How can a nanobody cover an oily patch of helix while also satisfying the charged and polar groups around it? The target, the RNA-binding 50S ribosomal protein L7ae from a Bacillota bacterium, poses this problem with a site where phenylalanine and isoleucine lie near several arginines and an aspartate. All structures here are models, and every change in binding is predicted rather than measured.

Target sequence: MDDRLLQFLGIAWRARAMIVGEYPCLSAIRAGRGSLLILAQDASANTADRLQAAANYRSIPCIVTRSKAQLGRAIGQNQRVALLVTDRNFARKLEELARE

Starting nanobody: QVQLVESGGGSVQPGESLRLSCQASGRPLDWFIMAWYRQAPGKQRELVARITSDGDTEYGDSAWGRFTISRDNTRNTVYLQMTSLNVEDTAVYYCNGLALSDDDPLEFYEYWGRGTQVTVSS

Predicted complex (target, then binder):
């Protein structure tokens, strides 16, 4: 149960460095907000394509990792397909943890 | 050690403006998510504005459209520009900073200033 990436997502949530949910994330990305997009591995193709295209247009990196259930649980919520990290320092740490 | 020191508080009349400053020491400002909170007598402390290390901003409902948070990393200072002040803005305003722990990746540290009083009265 030592998933450091999921544990750190919880830290980012508690630090209020995160926007949660497909449409809030898409809206924020389109407005030019966000430092890192986290997308669930079991997102539908349509959802994944839409969010990844928006993030790419804004040069926001995207990590596809974990399931919707895991991402939701990491922040004490139900299933979550997308999380947008809004602080560069938290985003950098998450990128490091994802490479492990 | 990190310290946050607020300044710029005072007494003003409704409709006037004030600019609050929060000077950080001990660590470069770009390591912090910075925020202003306020607490009026008999009320809970509430978020006024937040700014991430790279400039993304968020405002509390009572501040939206009237207040602006900004940061100057070269002076290690965060500002709150308050305009169109009214009596309901009377409160102690606190500077807040959040920084990731260097030693424990599952922790962050939270720092608070001692606050600066803003009083709006006719």
């Amino acid at each position: 149960m030592d998933d450091r990436l999921l544990q750190f997502l919880g830290i980012a949530w508690r630090a209020r460095a995160m926007i949660v949910g497909e449409y809030p994330c898409l809206s924020a990305i389109r407005a030019g907000r966000g430092s890192l997009l986290i997308l669930a591995q079991d997102a539908s193709a349509n959802t994944a394509d839409r969010l990844q295209a928006a993030a790419n247009y804004r040069s926001i990196p995207c990590i596809v990792t974990r399931s919707k259930a895991q991402l939701g649980r990491a922040i004490g919520q139900n299933q979550r397909v997308a999380l947008l990290v809004t602080d560069r320092n938290f985003a950098r740490k998450l990128e490091e943890l994802a490479r492990e | 050690q990190v310290q946050l020191v607020e300044s710029g508080g005072g007494s003003v009349q409704p409709g006037e403006s004030l600019r609050l400053s929060c000077q950080a020491s001990g660590r470069p400002l770009d390591w912090f998510i910075m925020a202003w909170y306020r607490q009026a007598p008999g009320k809970q402390r509430e978020l006024v504005a937040r700014i991430t290390s790279d400039g993304d901003t968020e405002y509390g409902d009572s501040a939206w459209g009237r207040f602006t948070i900004s940061r100057d990393n070269t002076r290690n200072t965060v500002y709150l520009q308050m305009t169109s002040l009214n009596v309901e803005d009377t409160a102690v305003y606190y500077c807040n900073g959040l920084a990731l722990s260097d030693d424990d990746p599952l922790e962050f540290y939270e720092y608070w200033g001692r606050g600066t009083q803003v009083t709006v009265s006719s």

Residues are numbered sequentially along each chain, not by an antibody scheme. Each variant is made from, and compared with, the best so far, called the working design.

Replacing Thr52 with Ile in CDR2 and Phe108 with Tyr in CDR3 is computed to be strongly unfavorable. Thr52 hydrogen-bonds to the backbone of target Thr86, which an Ile side chain cannot do, while Phe108 rests against target Ile11, Arg14 and Ala15. The variant has no reliable placement, so its own contacts are unknown.

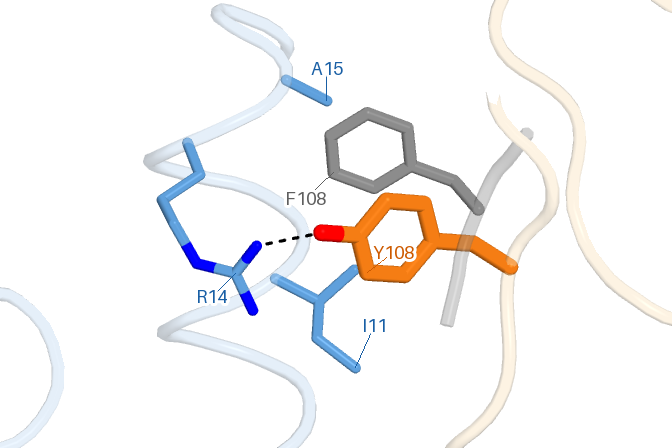
Phe108 to Tyr near target Ile11, Arg14 and Ala15, with the old side chain gray, the new one orange and the target's residues blue. The close-ups each come from a single predicted structure, whose polar contacts are dashed; some don't hold up in repeat predictions, and the text doesn't count them.

Ser53 to Val with Asp56 to Tyr, both in CDR2, is computed to be very unfavorable. Ser53 hydrogen-bonds to target Asp87, and Asp56 forms a salt bridge with target Arg33. Losing both a hydroxyl and a charge may be why no dependable complex emerges.

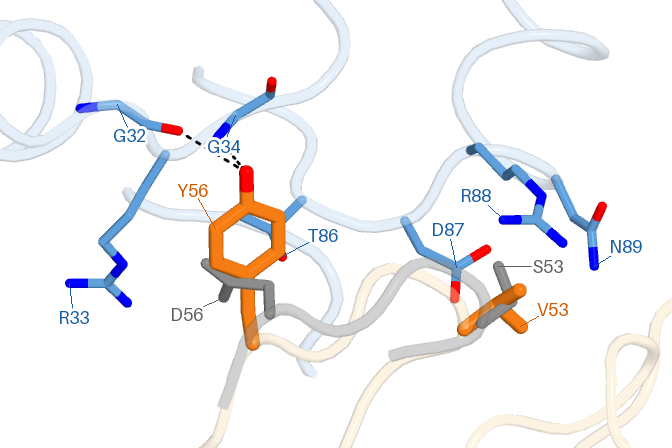
Ser53 to Val and Asp56 to Tyr, with target Arg33, Thr86 and Asp87.

For Thr52 to Ile with Asp56 to Asn, the computed change is unfavorable. Ile52 touches target Thr86 without the hydrogen bond, and neutral Asn56 loses hold of target Arg33. Binder Asp54 also loses its hydrogen bond to target Ser35 and its salt bridge to target Arg88, suggesting that the loop's polar contacts depend on one another.

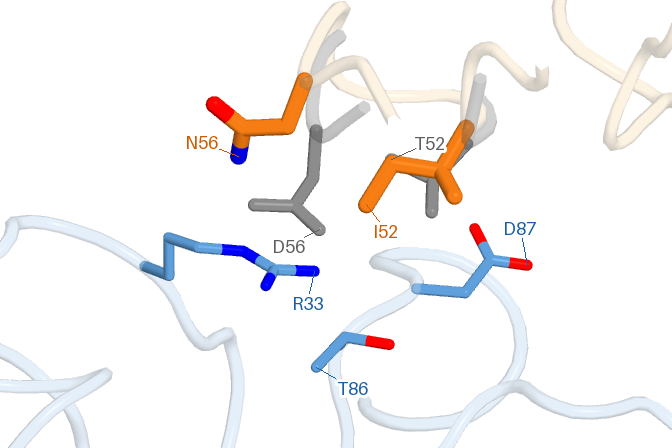
Thr52 to Ile and Asp56 to Asn, with target Arg33, Thr86 and Asp87.

Asp56 to Gly, together with Leu100 to Met in CDR3, is computed to be unfavorable. Met keeps Leu's contacts with target Phe8, Asn89 and Phe90, whereas Gly makes no lasting contact. The missing salt bridge to target Arg33 is the likelier cause.

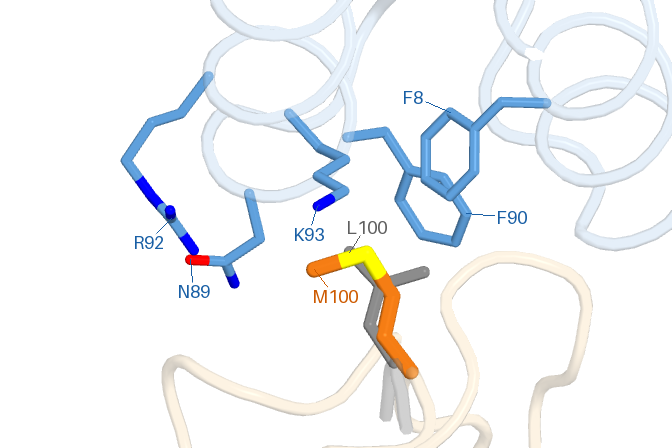
Leu100 to Met near target Phe8, Asn89 and Phe90.

Pairing Ile33 to Trp in CDR1 with Asp54 to Phe in CDR2 is computed to be highly unfavorable. Ile33 lies against target Asp87 and Phe90, where Trp may be too bulky, and Phe cannot reproduce the bonds from Asp54 to target Ser35 and Arg88. The model cannot seat this variant with any certainty.

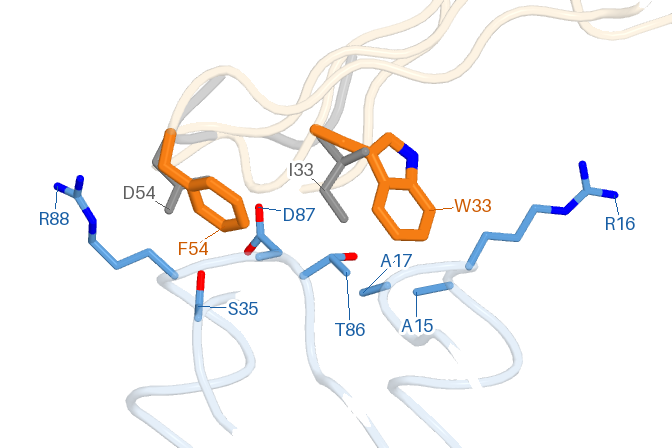
Ile33 to Trp and Asp54 to Phe, overlaid on the earlier pose, with target Ser35, Asp87 and Arg88.

Ile33 to Leu with Glu107 to Phe in CDR3 gives a strongly unfavorable computed result, and the pose becomes uncertain. Leu only shifts a branch point, and Glu107 merely grazes target Ile11, so the old contacts do not explain a loss this large.

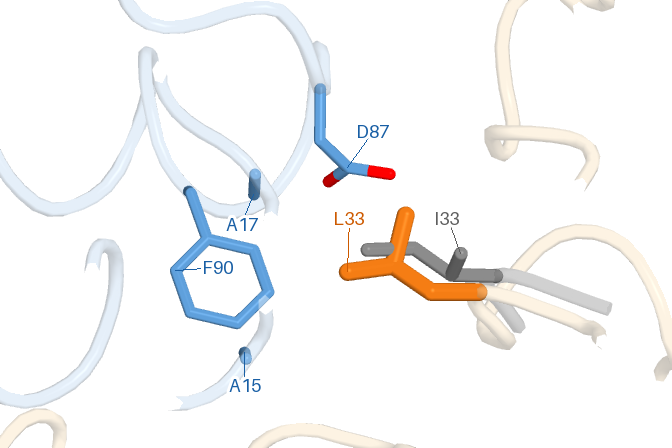
Ile33 to Leu near target Ala15, Ala17, Asp87 and Phe90.

Ile33 to Tyr with Ser53 to Asp is computed to be about neutral and is not kept. The nanobody adopts a different pose, with Tyr33 against target Ile11 and Phe90. Asp53 only brushes target Asn89, and the hydrogen bonds to target Asp87 are gone, as might be expected between two acids.

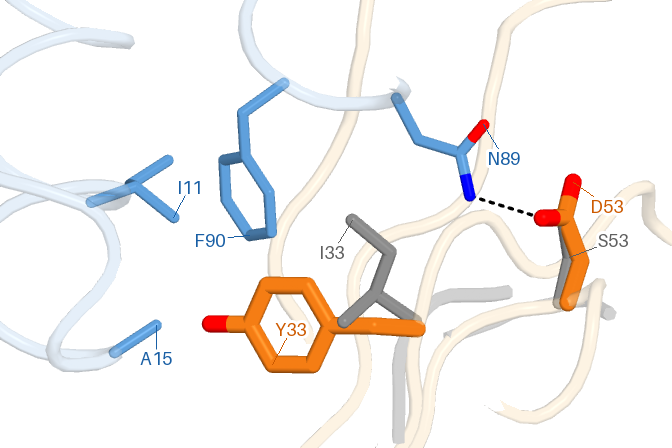
Ile33 to Tyr and Ser53 to Asp, with the old binder overlaid on the new pose beside target Ile11, Asn89 and Phe90.

The combination of Ile33 to Lys and Leu100 to Gln is computed to be very unfavorable. Both original side chains touch target Phe90, and Leu100 also meets target Phe8. Polar groups probably suit this aromatic surface poorly, and no credible pose is found.

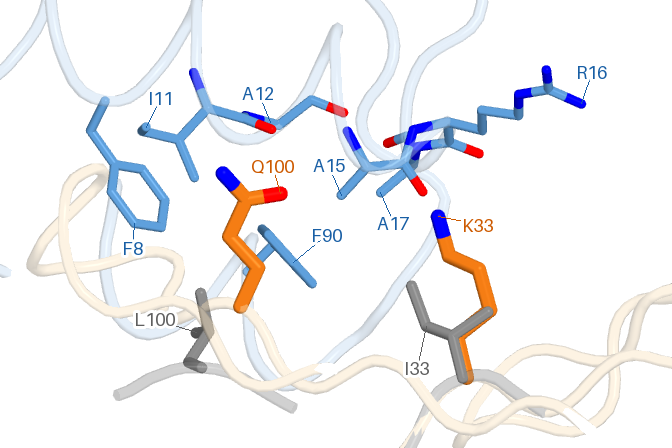
Ile33 to Lys and Leu100 to Gln, overlaid on the earlier pose, with target Phe8, Ile11 and Phe90.

With Ile33 to Gln and Asp54 to Tyr, the computed effect is strongly unfavorable. An amide replaces the hydrocarbon next to target Phe90, and a large ring replaces the partner of target Arg88. Either could account for the unresolved placement.

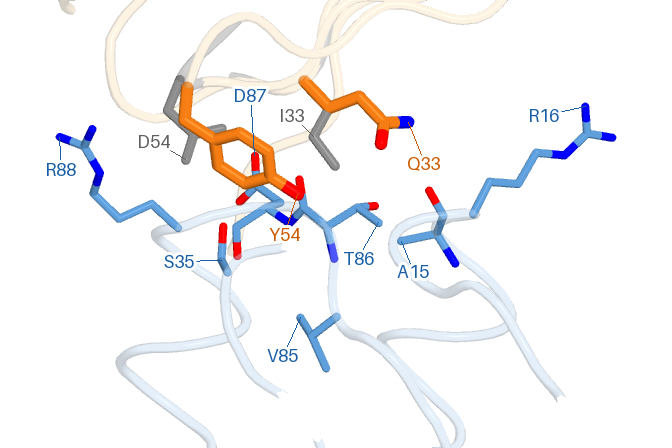
Ile33 to Gln and Asp54 to Tyr, overlaid on the earlier pose, with target Ser35, Asp87 and Arg88.

Ile33 to Val plus Asp54 to Leu is computed to be unfavorable by a wide margin, with no trustworthy pose. Val trims just one carbon, while Leu offers no polar side-chain atoms to target Ser35 or Arg88. The second change looks more disruptive, though neither is tested alone.

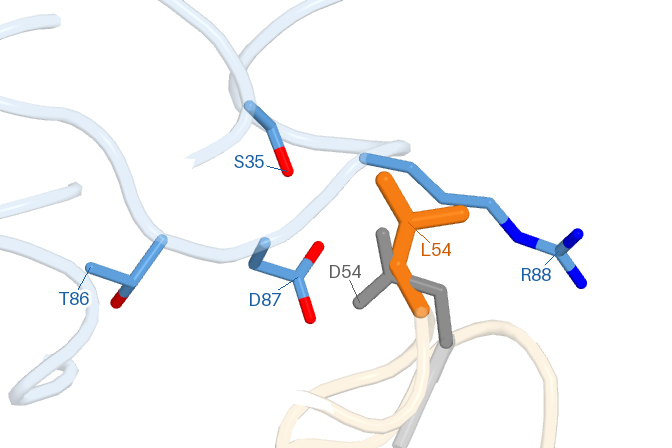
Asp54 to Leu near target Ser35, Asp87 and Arg88.

Replacing Arg50 with Trp and Asp54 with Glu, both in CDR2, is computed to be highly unfavorable. Arg50 lies against target Arg16 despite their like charges, and a rigid ring may fit there less well. Glu keeps the negative charge but reaches farther. The binding geometry is too uncertain to separate these effects.

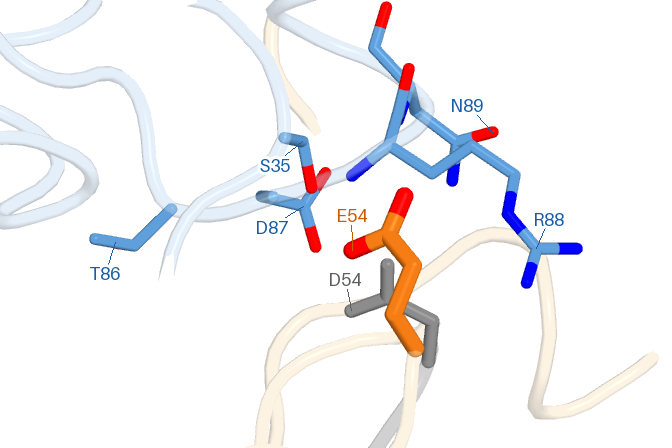
Asp54 to Glu, overlaid on the earlier pose, with target Ser35, Asp87 and Arg88.

Thr52 to Leu with Ser53 to Pro is computed to be very unfavorable, leaving no well-defined complex. Both hydroxyls facing target Thr86 and Asp87 disappear. Proline also lacks a backbone NH, so the loop probably loses much of its hydrogen bonding.

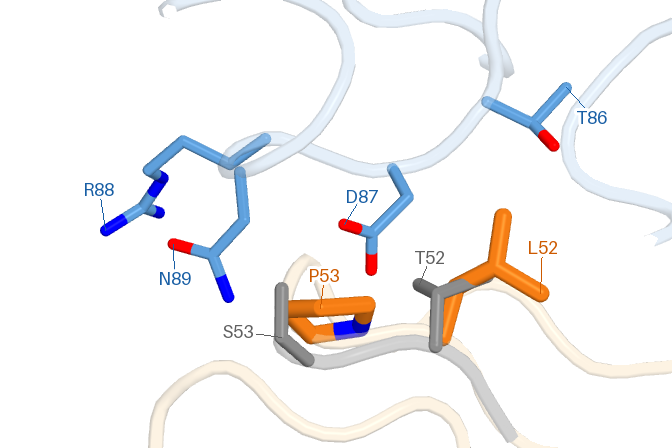
Thr52 to Leu and Ser53 to Pro, overlaid on the earlier pose, with target Thr86, Asp87 and Asn89.

Pro28 to Ser in CDR1 with Glu58 to Ala in CDR2 is computed to be favorable, and this becomes the working design. Neither position holds a steady target contact before or after, so the effect is presumably indirect, perhaps through loop shape or overall charge. Binder Arg50 gains a hydrogen bond to target Thr86, though it also nears the like charge of target Arg33. Binder Ser53 gains a hydrogen bond to target Asn89, which loses its contacts with binder Asp30 and Leu100.

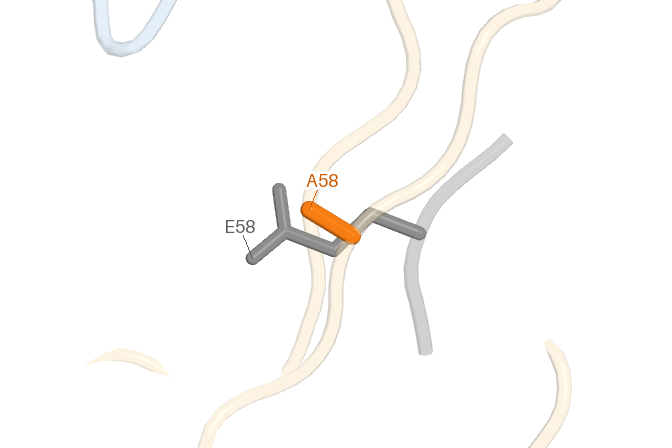
Glu58 to Ala, with no target residue close enough to draw.

Asp54 to Asn with Phe108 to Tyr gives a favorable computed change, and both are carried forward. In the preceding design, Asp54 no longer has its salt bridge and sits near the like charge of target Asp87. Asn, similar in size but neutral, plausibly relieves that repulsion, and it hydrogen-bonds to the backbone of target Arg88. Tyr108 keeps target Ile11 but loses target Arg14, and binder Arg50 gives up its bond to target Thr86. The contacts point toward Asn54, but the pairing leaves the credit unsettled.

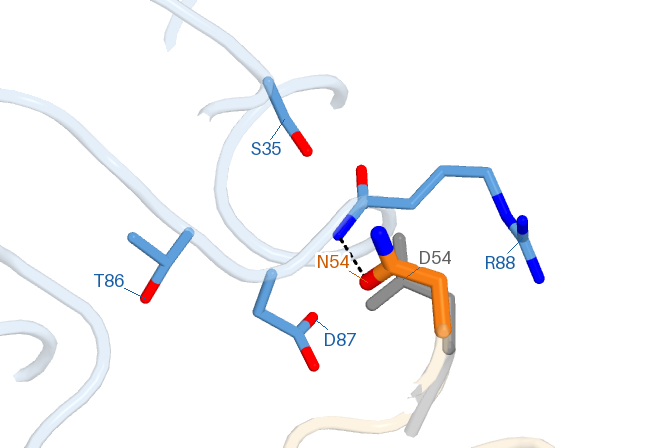
Asp54 to Asn near target Ser35, Asp87 and Arg88.

Arg50 to Glu with Leu98 to Ile in CDR3 is computed to be unfavorable. An acid might seem suited to target Arg16 and Arg33, yet Glu50 scarcely reaches Arg16, where Arg50 both packs and hydrogen-bonds to the backbone. Ile98 keeps target Ala15 but loses target Phe90. A new bond from binder Asp56 to the backbone of target Gly34 apparently does not compensate.

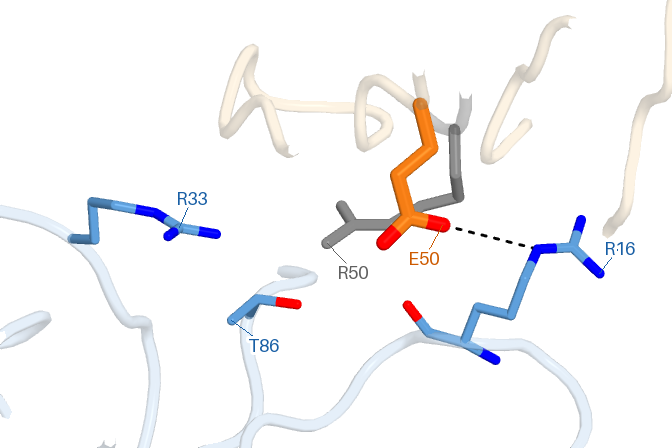
Arg50 to Glu near target Arg16, Arg33 and Thr86.

For Ala99 to Arg with Tyr109 to Phe, both in CDR3, the computed effect is essentially neutral. Neither the old nor the new side chains engage the target consistently, and the working design stays as it is.

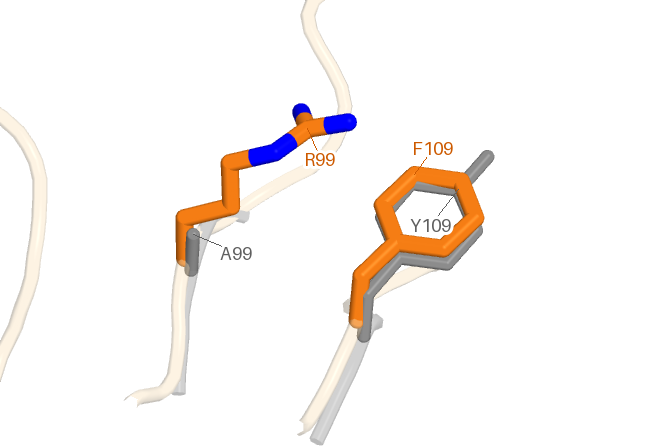
Ala99 to Arg and Tyr109 to Phe, with no target residue near enough to show.

Asp56 to Tyr with Pro105 to Leu in CDR3 is computed to be unfavorable. Tyr56 lies against target Ile19, Arg33 and Thr86 but forfeits the salt bridge, and the backbone bond from binder Thr57 to target Arg33 goes too. Leu105 loses Pro's contacts with target Lys93 and Leu97. These losses seem to outweigh the ring's packing and a new bond from binder Asn54 to target Ser35.

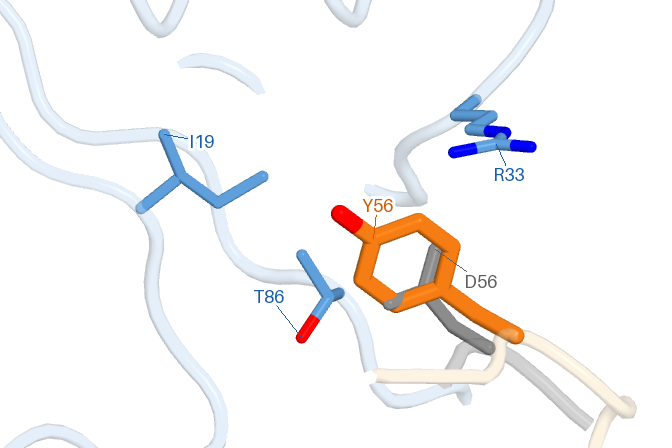
Asp56 to Tyr near target Ile19, Arg33 and Thr86.

Ser53 to Thr with Leu100 to Gly is computed to be strongly unfavorable, and the nanobody finds no convincing position. Thr keeps a hydroxyl, though its methyl may crowd target Asp87 and Asn89. Gly removes the whole side chain that covers target Phe8, Phe90 and Lys93.

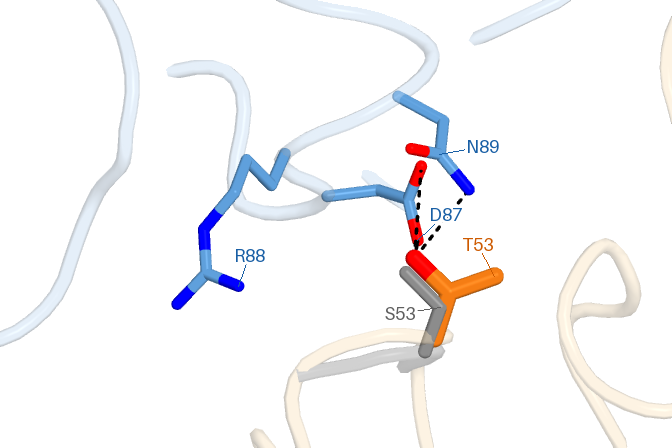
Ser53 to Thr near target Asp87, Arg88 and Asn89.

The best design overall carries Pro28 to Ser, Asp54 to Asn, Glu58 to Ala and Phe108 to Tyr. Its interface is modelled with confidence, and its predicted binding is far more favorable than that of the start.

Final nanobody: QVQLVESGGGSVQPGESLRLSCQASGRSLDWFIMAWYRQAPGKQRELVARITSNGDTAYGDSAWGRFTISRDNTRNTVYLQMTSLNVEDTAVYYCNGLALSDDDPLEYYEYWGRGTQVTVSS

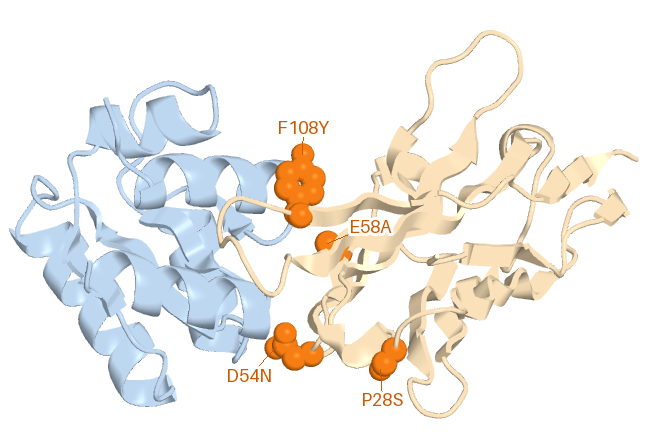
The final complex, with the target pale blue, the binder pale orange and the side chains that differ from the start as orange spheres.

The predictions favor a binder that gives this target nonpolar cover for its helices and precisely placed polar groups for the neighboring loops. Binder Ile33, Leu98 and Leu100 gather around target Phe90, while Leu100, Leu106 and Tyr108 cover target Phe8 and Ile11 between them, and Pro105 meets target Lys93 and Leu97. In CDR2, they favor small hydroxyl side chains at 52 and 53 and a compact neutral amide at 54, bonding along target Thr86 to Asn89, with an acid at 56 for target Arg33. Binder Arg50 and framework residues Tyr37 and Leu47 surround target Arg16.

Since every replacement comes in a pair, the cautions are inferences. The predictions argue against polar side chains at binder positions 33 and 100, emptying position 100, large or oily ones at 52 to 54, and removing the charge at 56. They also warn against judging by charge alone, since an arginine that packs and bonds to the backbone may serve better than an acid that falls short.